Interviewer: What is the target, and where does the binder sit on it?

Designer: It is a bacterial PUA domain-containing protein. The site is a patch of strands and neighboring loops, with hydrophobic side chains among charged ones. Every structure and binding effect we discuss is computed, not measured.

Interviewer: The target sequence is: LKTKGSMMIDTGAVAALHLGKSLLSVGVTGIEGDFHKGDAICILNTDKHEIARGLTNYAASDAKKIMGHKSSAFENILGYGGCAEMIHRDDLVLHAGKKS

The starting design, a 64-residue minibinder, is: SRRRRELEELVFEATKKVIKTMIAIEFSEEAGDGVAAGMYQRQLPVFMREQRKLQRQLAPVINQ

The two are predicted to dock like this:
């Protein structure tokens, strides 16, 4: 399986993912690649290490516009109301890391 | 239209299951967890058959 891009996330978002929570746009600090809704992407910590993969709710262009913003702002930013989560928890697969 | 939209949603959800299972296989293999990798590898064809079944139901609806 080939991923279509990546999202870099802050330390708070990393912790939230390990607690089984969804990835929120407010925790996204970087976006690379050209992807569409439903594509698999890599989730990177601040050191650029892959900690998860997920199926994005937003195409790259929209994700870049909303990154760092709360979902309450999405309609103003995008012109439409979409999913509150950048990636829903059910669509994330956490990397086991060095030890499983 | 209603039926088409419903089938499109089911295909989308089935496709997500297939992709998530593929990711789980890759991560389990990278972690050296052969038991987990084997479990996911056995699940994959089940999810792929479900996806294919739904795609076959959708094809007549979108083609007319």
């Amino acid at each position: 399986l080939k991923t279509k891009g990546s999202m870099m996330i802050d330390t708070g978002a990393v912790a939230a993912l390990h607690l089984g929570k969804s990835l929120l746009s407010v925790g996204v600090t970087g976006i690379e690649g050209d992807f569409h809704k439903g594509d698999a992407i890599c989730i990177l910590n601040t050191d650029k290490h892959e900690i998860a993969r997920g199926l994005t709710n937003y195409a790259a262009s929209d994700a870049k516009k909303i990154m760092g913003h709360k979902s309450s702002a999405f309609e103003n930013i995008l012109g439409y109301g979409g999913c509150a989560e950048m990636i829903h928890r059910d669509d994330l697969v956490l990397h086991a890391g060095k030890k499983s | 239209s209603r039926r088409r939209r419903e089938l499109e949603e089911l295909v989308f959800e089935a496709t997500k299951k297939v992709i998530k299972t593929m990711i789980a296989i890759e991560f389990s293999e990278e972690a050296g967890d052969g038991v987990a990798a084997g479990m996911y590898q056995r699940q994959l064809p089940v999810f792929m058959r479900e996806q294919r079944k739904l795609q076959r139901q959708l094809a007549p609806v979108i083609n007319q």

How do they meet?

Designer: The binder's first helix lies across target L1, G38, R53, L55 and the stretch from D90 to H95. Each trial alters the template, meaning the best design so far, and is compared with it.

Interviewer: We begin with E30→D. Binder E30 hydrogen-bonds to target H95. What happens?

Designer: The modelled interface is about as good as before, so the template stays. The shorter aspartate only grazes H95, which suggests that this hydrogen bond contributes little.

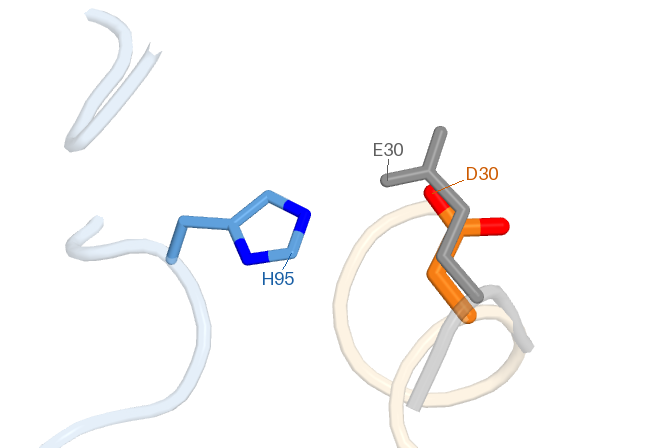
E30→D beside target H95, with the old side chain gray, the new one orange and target residues blue, as in all close-ups. Here and below, any dashes link polar atoms that lie close in one sampled model; the text counts only contacts that most of the models share.

Interviewer: What about F12→W + F27→Y + E30→F + D33→N? F12 rests on target G38, F27 on E50, A52, R53 and V93 through H95, and E30 bonds to H95. D33, in a loop, has no steady partner.

Designer: This is expected to be a much weaker binder. No reliable pose emerges. Larger side chains may crowd the interface, but no single substitution can be blamed.

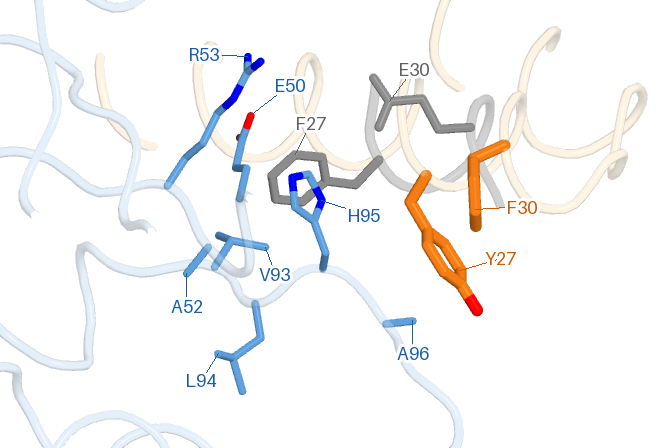
F27→Y and E30→F near target E50, R53, V93 and H95.

Interviewer: And F27→K alone, replacing the ring that lies against target R53, V93 and their neighbors?

Designer: It is predicted to destabilize the complex severely, leaving the binder without a dependable placement. Lysine probably suits this spot poorly because it brings a positive charge beside R53 and gives up hydrophobic cover for V93.

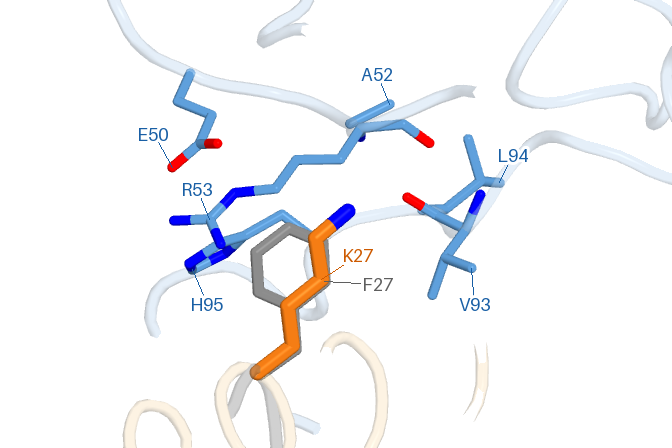
F27→K overlaid on the template's pose, near target R53, V93 and H95.

Interviewer: Next comes K20→R + I23→E + A31→P + D33→E. K20 touches target V93 and D90, bonding to the latter's backbone. I23 packs against L1, R53 and V93, A31 brushes A96, and D33 has no regular contact.

Designer: The modelled interface deteriorates sharply, and the pose becomes uncertain. Burying a carboxylate at 23 could be costly, and proline could disrupt the helix, though neither is tested alone.

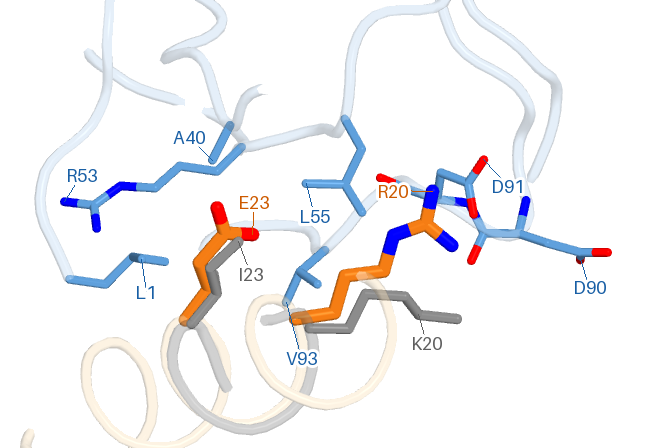
I23→E and K20→R overlaid on the template's pose, near target L1, R53, D90 and V93.

Interviewer: How does F27→L fare? Again the ring being replaced spans target E50, A52, R53 and V93 through H95.

Designer: It is computed to be favorable and becomes the template. Leucine keeps R53, V93 and H95 but lets the others go, and binder E30 loses its bond to H95. A smaller hydrophobic group may settle more easily here, so fit seems to matter more than breadth of contact.

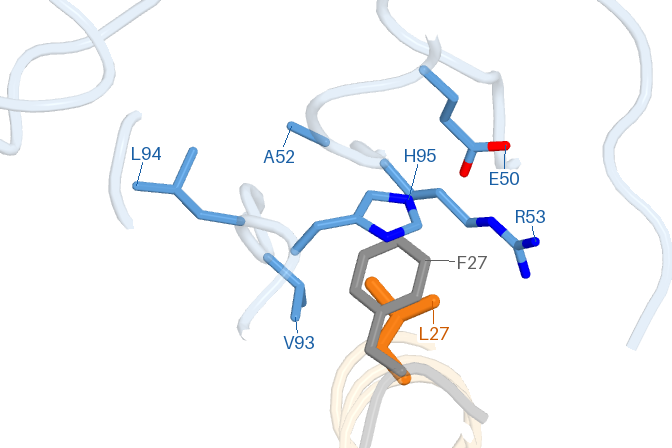
F27→L among target E50, A52, R53, V93, L94 and H95.

Interviewer: Then P60→G, in the second helix, where the proline has no steady contact with the target?

Designer: Predicted binding is essentially unchanged, and the template stands. Glycine makes no lasting contact either, consistent with a position outside the interface.

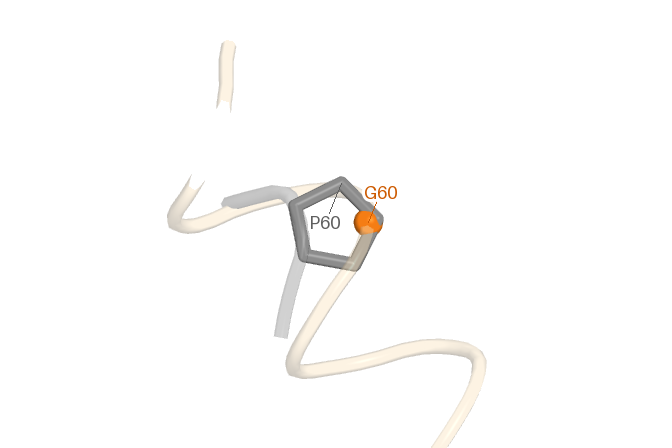
P60→G, with no target residue close enough to be drawn.

Interviewer: What of L27→M + F47→L? L27 meets target R53, V93 and H95, while F47 in the second helix has no regular partner there.

Designer: The modelled interface improves, and both substitutions are carried forward. Methionine also reaches target L94, binder A24 now touches V93, and binder K20 shifts its packing from D90 to D91. A flexible hydrophobic chain may mold well to this surface. L47 stays off the target, but an indirect contribution cannot be excluded.

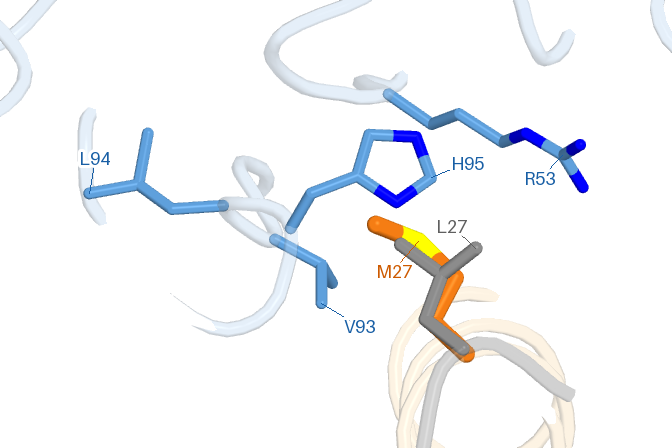
L27→M against target R53, V93, L94 and H95.

Interviewer: Consider F12→G + K20→R + M27→L + E30→D. F12 lies on target K37 and G38, K20 on D91 and V93, and M27 on R53 and V93 through H95. E30 just brushes H95.

Designer: Together they are computed to be highly unfavorable, with no trustworthy pose. L27 and D30 have each been tolerated, so suspicion falls on positions 12 and 20. Glycine removes a packing surface and tends to loosen helices.

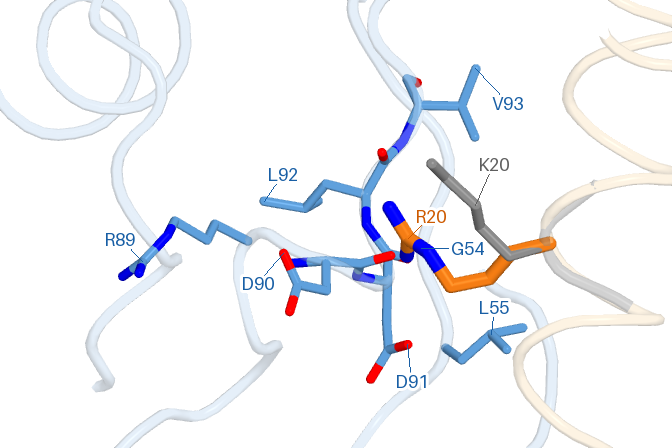
K20→R overlaid on the template's pose, near target D90, D91 and V93.

Interviewer: What does F12→L do by itself, where the ring covers target K37 and G38?

Designer: A far weaker binder is expected. The prediction no longer settles on a pose, so hydrophobicity alone seems insufficient. G38 has no side chain, and a flat ring can probably lie against its exposed backbone in a way that branched leucine cannot.

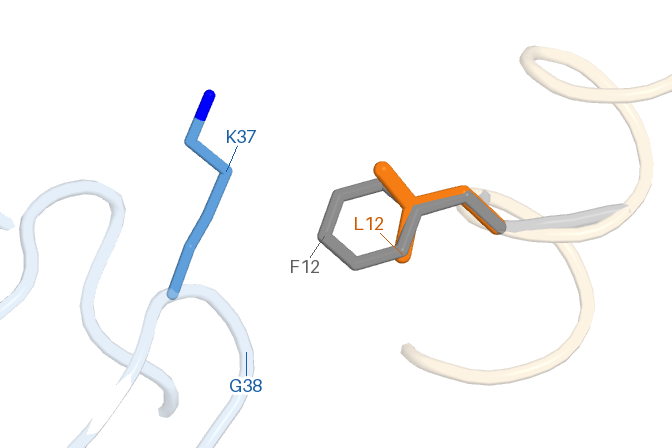
F12→L overlaid on the template's pose, beside target K37 and G38.

Interviewer: Now E26→D + R56→I. E26 bonds to the backbone of target L1 and forms a salt bridge with R53. R56 has no steady target contact.

Designer: The pair is computed to be roughly neutral and is not kept. D26 retains the backbone bond but loses the salt bridge, while I56 stays clear of the target. Binder K20 picks up target D90, and binder I23 picks up A40. The bridge appears dispensable, unless these gains offset its loss.

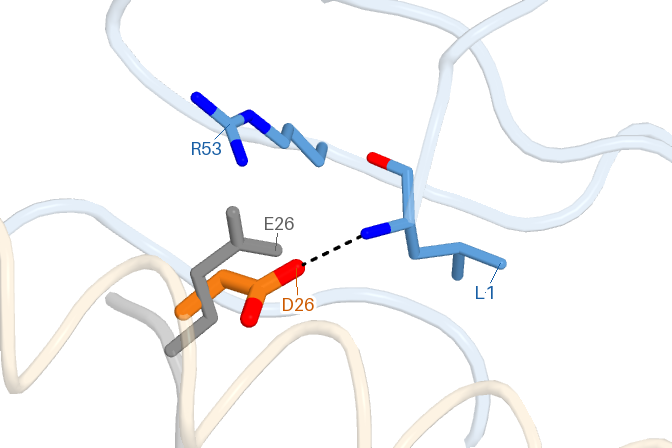
E26→D beside target L1 and R53.

Interviewer: And F12→E + I23→L? F12 sits on target K37 and G38, and I23 on L1, R53 and V93.

Designer: These are predicted to destabilize the complex greatly. E12 finds no steady partner, although L23 keeps the old contacts and adds A40. Binder K16 and K20 lose packing on target D91, and binder E30 approaches the like-charged target E50. Losing the ring is a plausible cause, given F12→L, but L23 may share the blame.

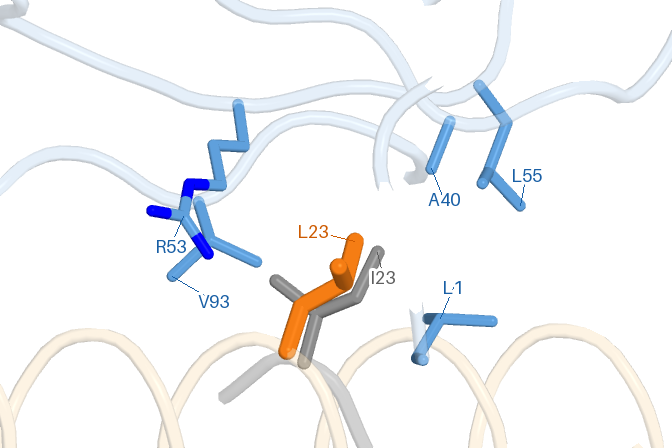
I23→L among target L1, A40, R53, L55 and V93.

Interviewer: Take K16→A + M22→F + E26→D + M27→L. K16 packs on target L55 and D91, forming a salt bridge with the latter. M22 grazes L1, E26 engages L1 and R53, and M27 covers R53 and V93 through H95.

Designer: The modelled interface deteriorates badly, and no convincing pose remains. Since D26 and L27 have each been accommodated before, the likelier causes are the lost lysine contacts or the added bulk at 22.

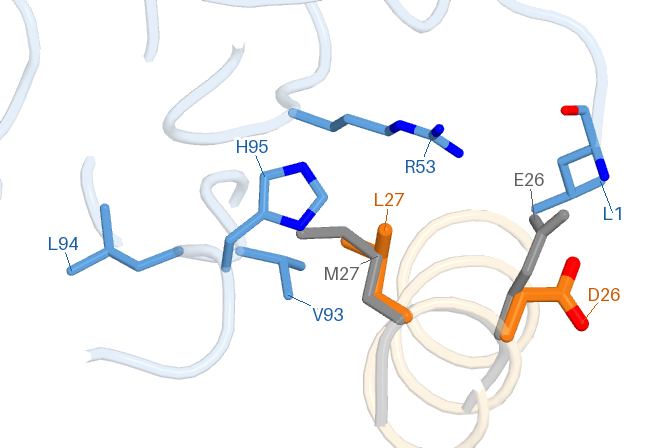
E26→D and M27→L overlaid on the template's pose, near target L1, R53, V93 and H95.

Interviewer: What happens with I19→K? In the template, that isoleucine packs against target L55.

Designer: It is predicted to stabilize the complex, giving a new template. K19 touches both L55 and L1 and hydrogen-bonds to the backbone of G38, while binder I23 gains L55. Lysine probably does double duty, with its carbon chain lying on the leucines and its amino group reaching a backbone carbonyl.

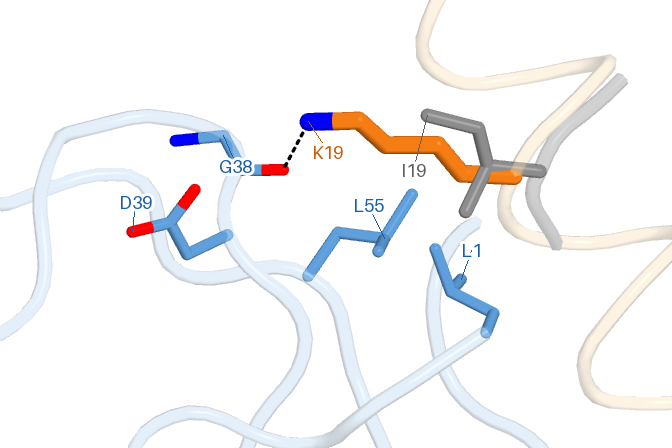
I19→K near target L1, G38, D39 and L55.

Interviewer: Then K19→R + I23→L? K19 contacts target L1, L55 and the G38 backbone, and I23 contacts L1, R53, L55 and V93.

Designer: This is expected to be a weaker binder, so the template holds. R19 keeps lysine's contacts and adds a salt bridge to target D39. However, L23 trades L55 and V93 for A40 and G54, and binder E26 loses its bridge to R53. Poorer hydrophobic packing may outweigh the new charge pair, though the substitutions are not separated.

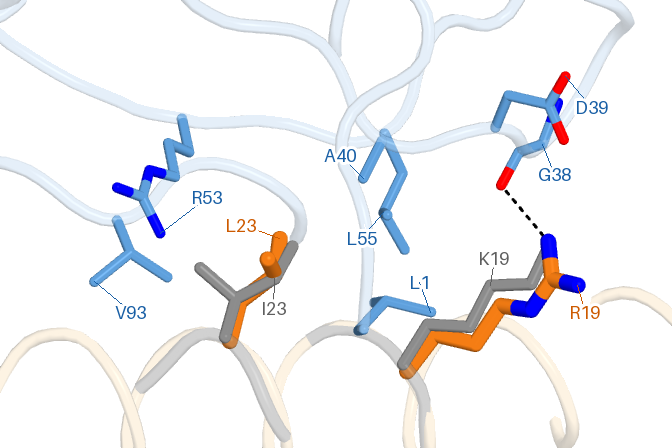
I23→L and K19→R near target L1, G38, D39, L55 and V93.

Interviewer: How about M27→K, where methionine lies against target R53, V93, L94 and H95?

Designer: The change is computed to be strongly unfavorable, and the binder has no credible placement. The two side chains are similarly long and flexible, which points to charge as the problem, as with F27→K.

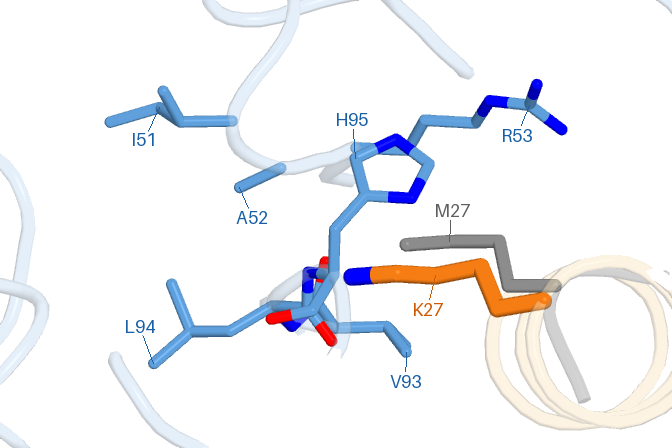
M27→K overlaid on the template's pose, near target R53, V93, L94 and H95.

Interviewer: Next is K19→R + I23→K + E26→D + E30→A. K19 meets target L1, G38 and L55, and I23 meets L1, R53, L55 and V93. E26 bonds to L1, and both glutamates now pair with R53.

Designer: Much weaker binding is predicted, with no reliable pose. A positive charge enters the hydrophobic center while both acidic partners of R53 are shortened or removed. Either could hurt, and their shares are unknown.

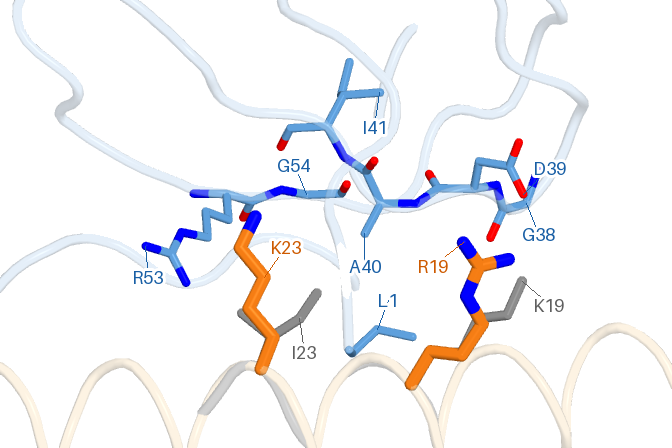
I23→K and K19→R overlaid on the template's pose, near target L1, G38, D39 and R53.

Interviewer: And I23→M alone, at that same position among target L1, R53, L55 and V93?

Designer: The modelled interface holds about level, so isoleucine stays. Methionine preserves those contacts and adds G54, while binder M27 gains A52. Unlike leucine in K19→R + I23→L, it keeps L55 and V93, which may explain why it is tolerated.

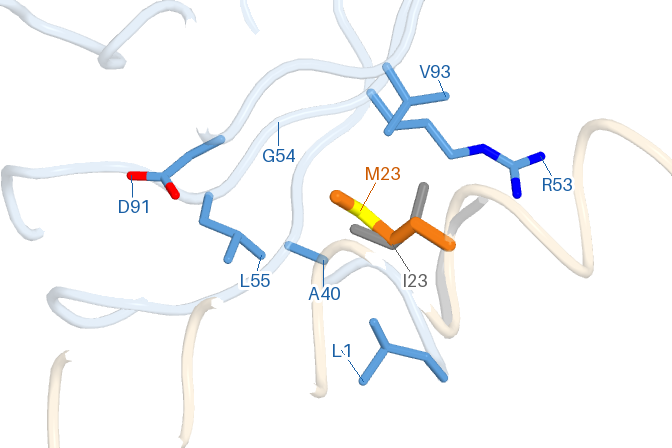
I23→M among target L1, R53, G54, L55 and V93.

Interviewer: What about E26→D + M27→L + M48→K + Q57→L? E26 engages the target's L1 backbone and R53, and M27 covers R53 and V93 through H95. M48 and Q57, in the second helix, have no steady target contacts.

Designer: The combination is predicted to stabilize the complex and becomes the template. D26 keeps only the backbone bond, L27 releases L94, and binder A24 leaves V93, while binder K20 regains packing on D90. K48 and L57 remain off the target. These contacts do not explain the gain, and no one substitution can take the credit.

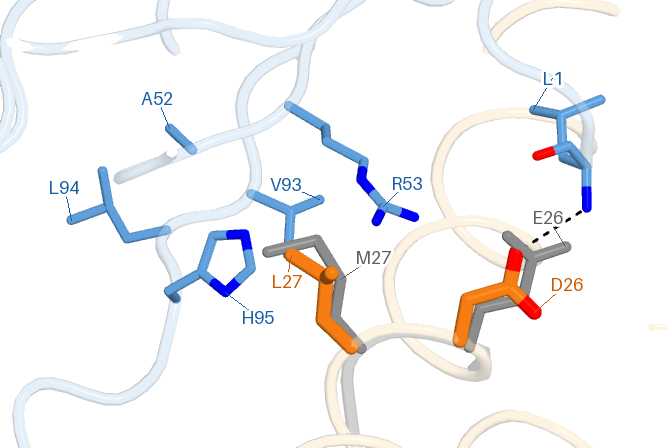
M27→L and E26→D near target L1, R53, V93 and H95.

Interviewer: Which design is best overall?

Designer: That last one, which carries I19→K + E26→D + F27→L + F47→L + M48→K + Q57→L relative to the start. It is expected to be a far stronger binder than the starting design, and its interface is modelled with confidence.

Its sequence is: SRRRRELEELVFEATKKVKKTMIAIDLSEEAGDGVAAGMYQRQLPVLKREQRKLQRLLAPVINQ

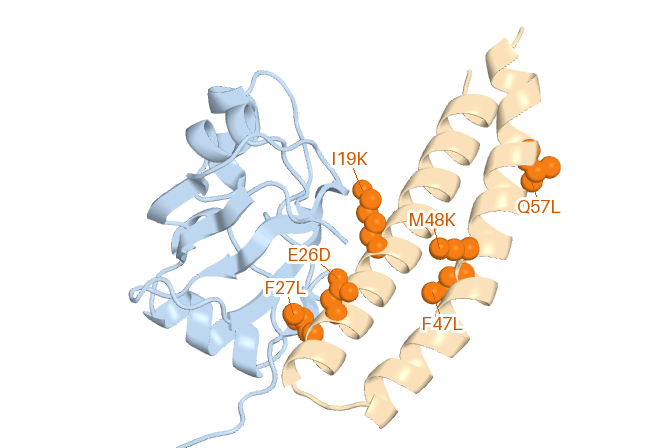
The whole final complex, with the target pale blue, the binder pale orange and side chains that differ from the start as orange spheres.

Interviewer: So what does this target want from a binder?

Designer: The predictions favor one helix face with a hydrophobic center and polar edges. They favor phenylalanine at binder position 12, over target K37 and G38, and lysine at 19, spanning L1 and L55 to reach the G38 backbone. Position 23 suits isoleucine or methionine against L1, L55 and V93, and position 27 suits leucine or methionine against R53, V93 and H95.

Binder K16 and K20 face target D91 and D90 and seem worth keeping, although neither is changed alone. Either acidic residue at 26 can bond to the backbone of target L1, and binder E30 can pair with R53.

The predictions argue against losing the ring at 12, placing lysine at 27 and, less conclusively, putting a charge or leucine at 23. They also show that extra contacts or salt bridges do not by themselves make a better design.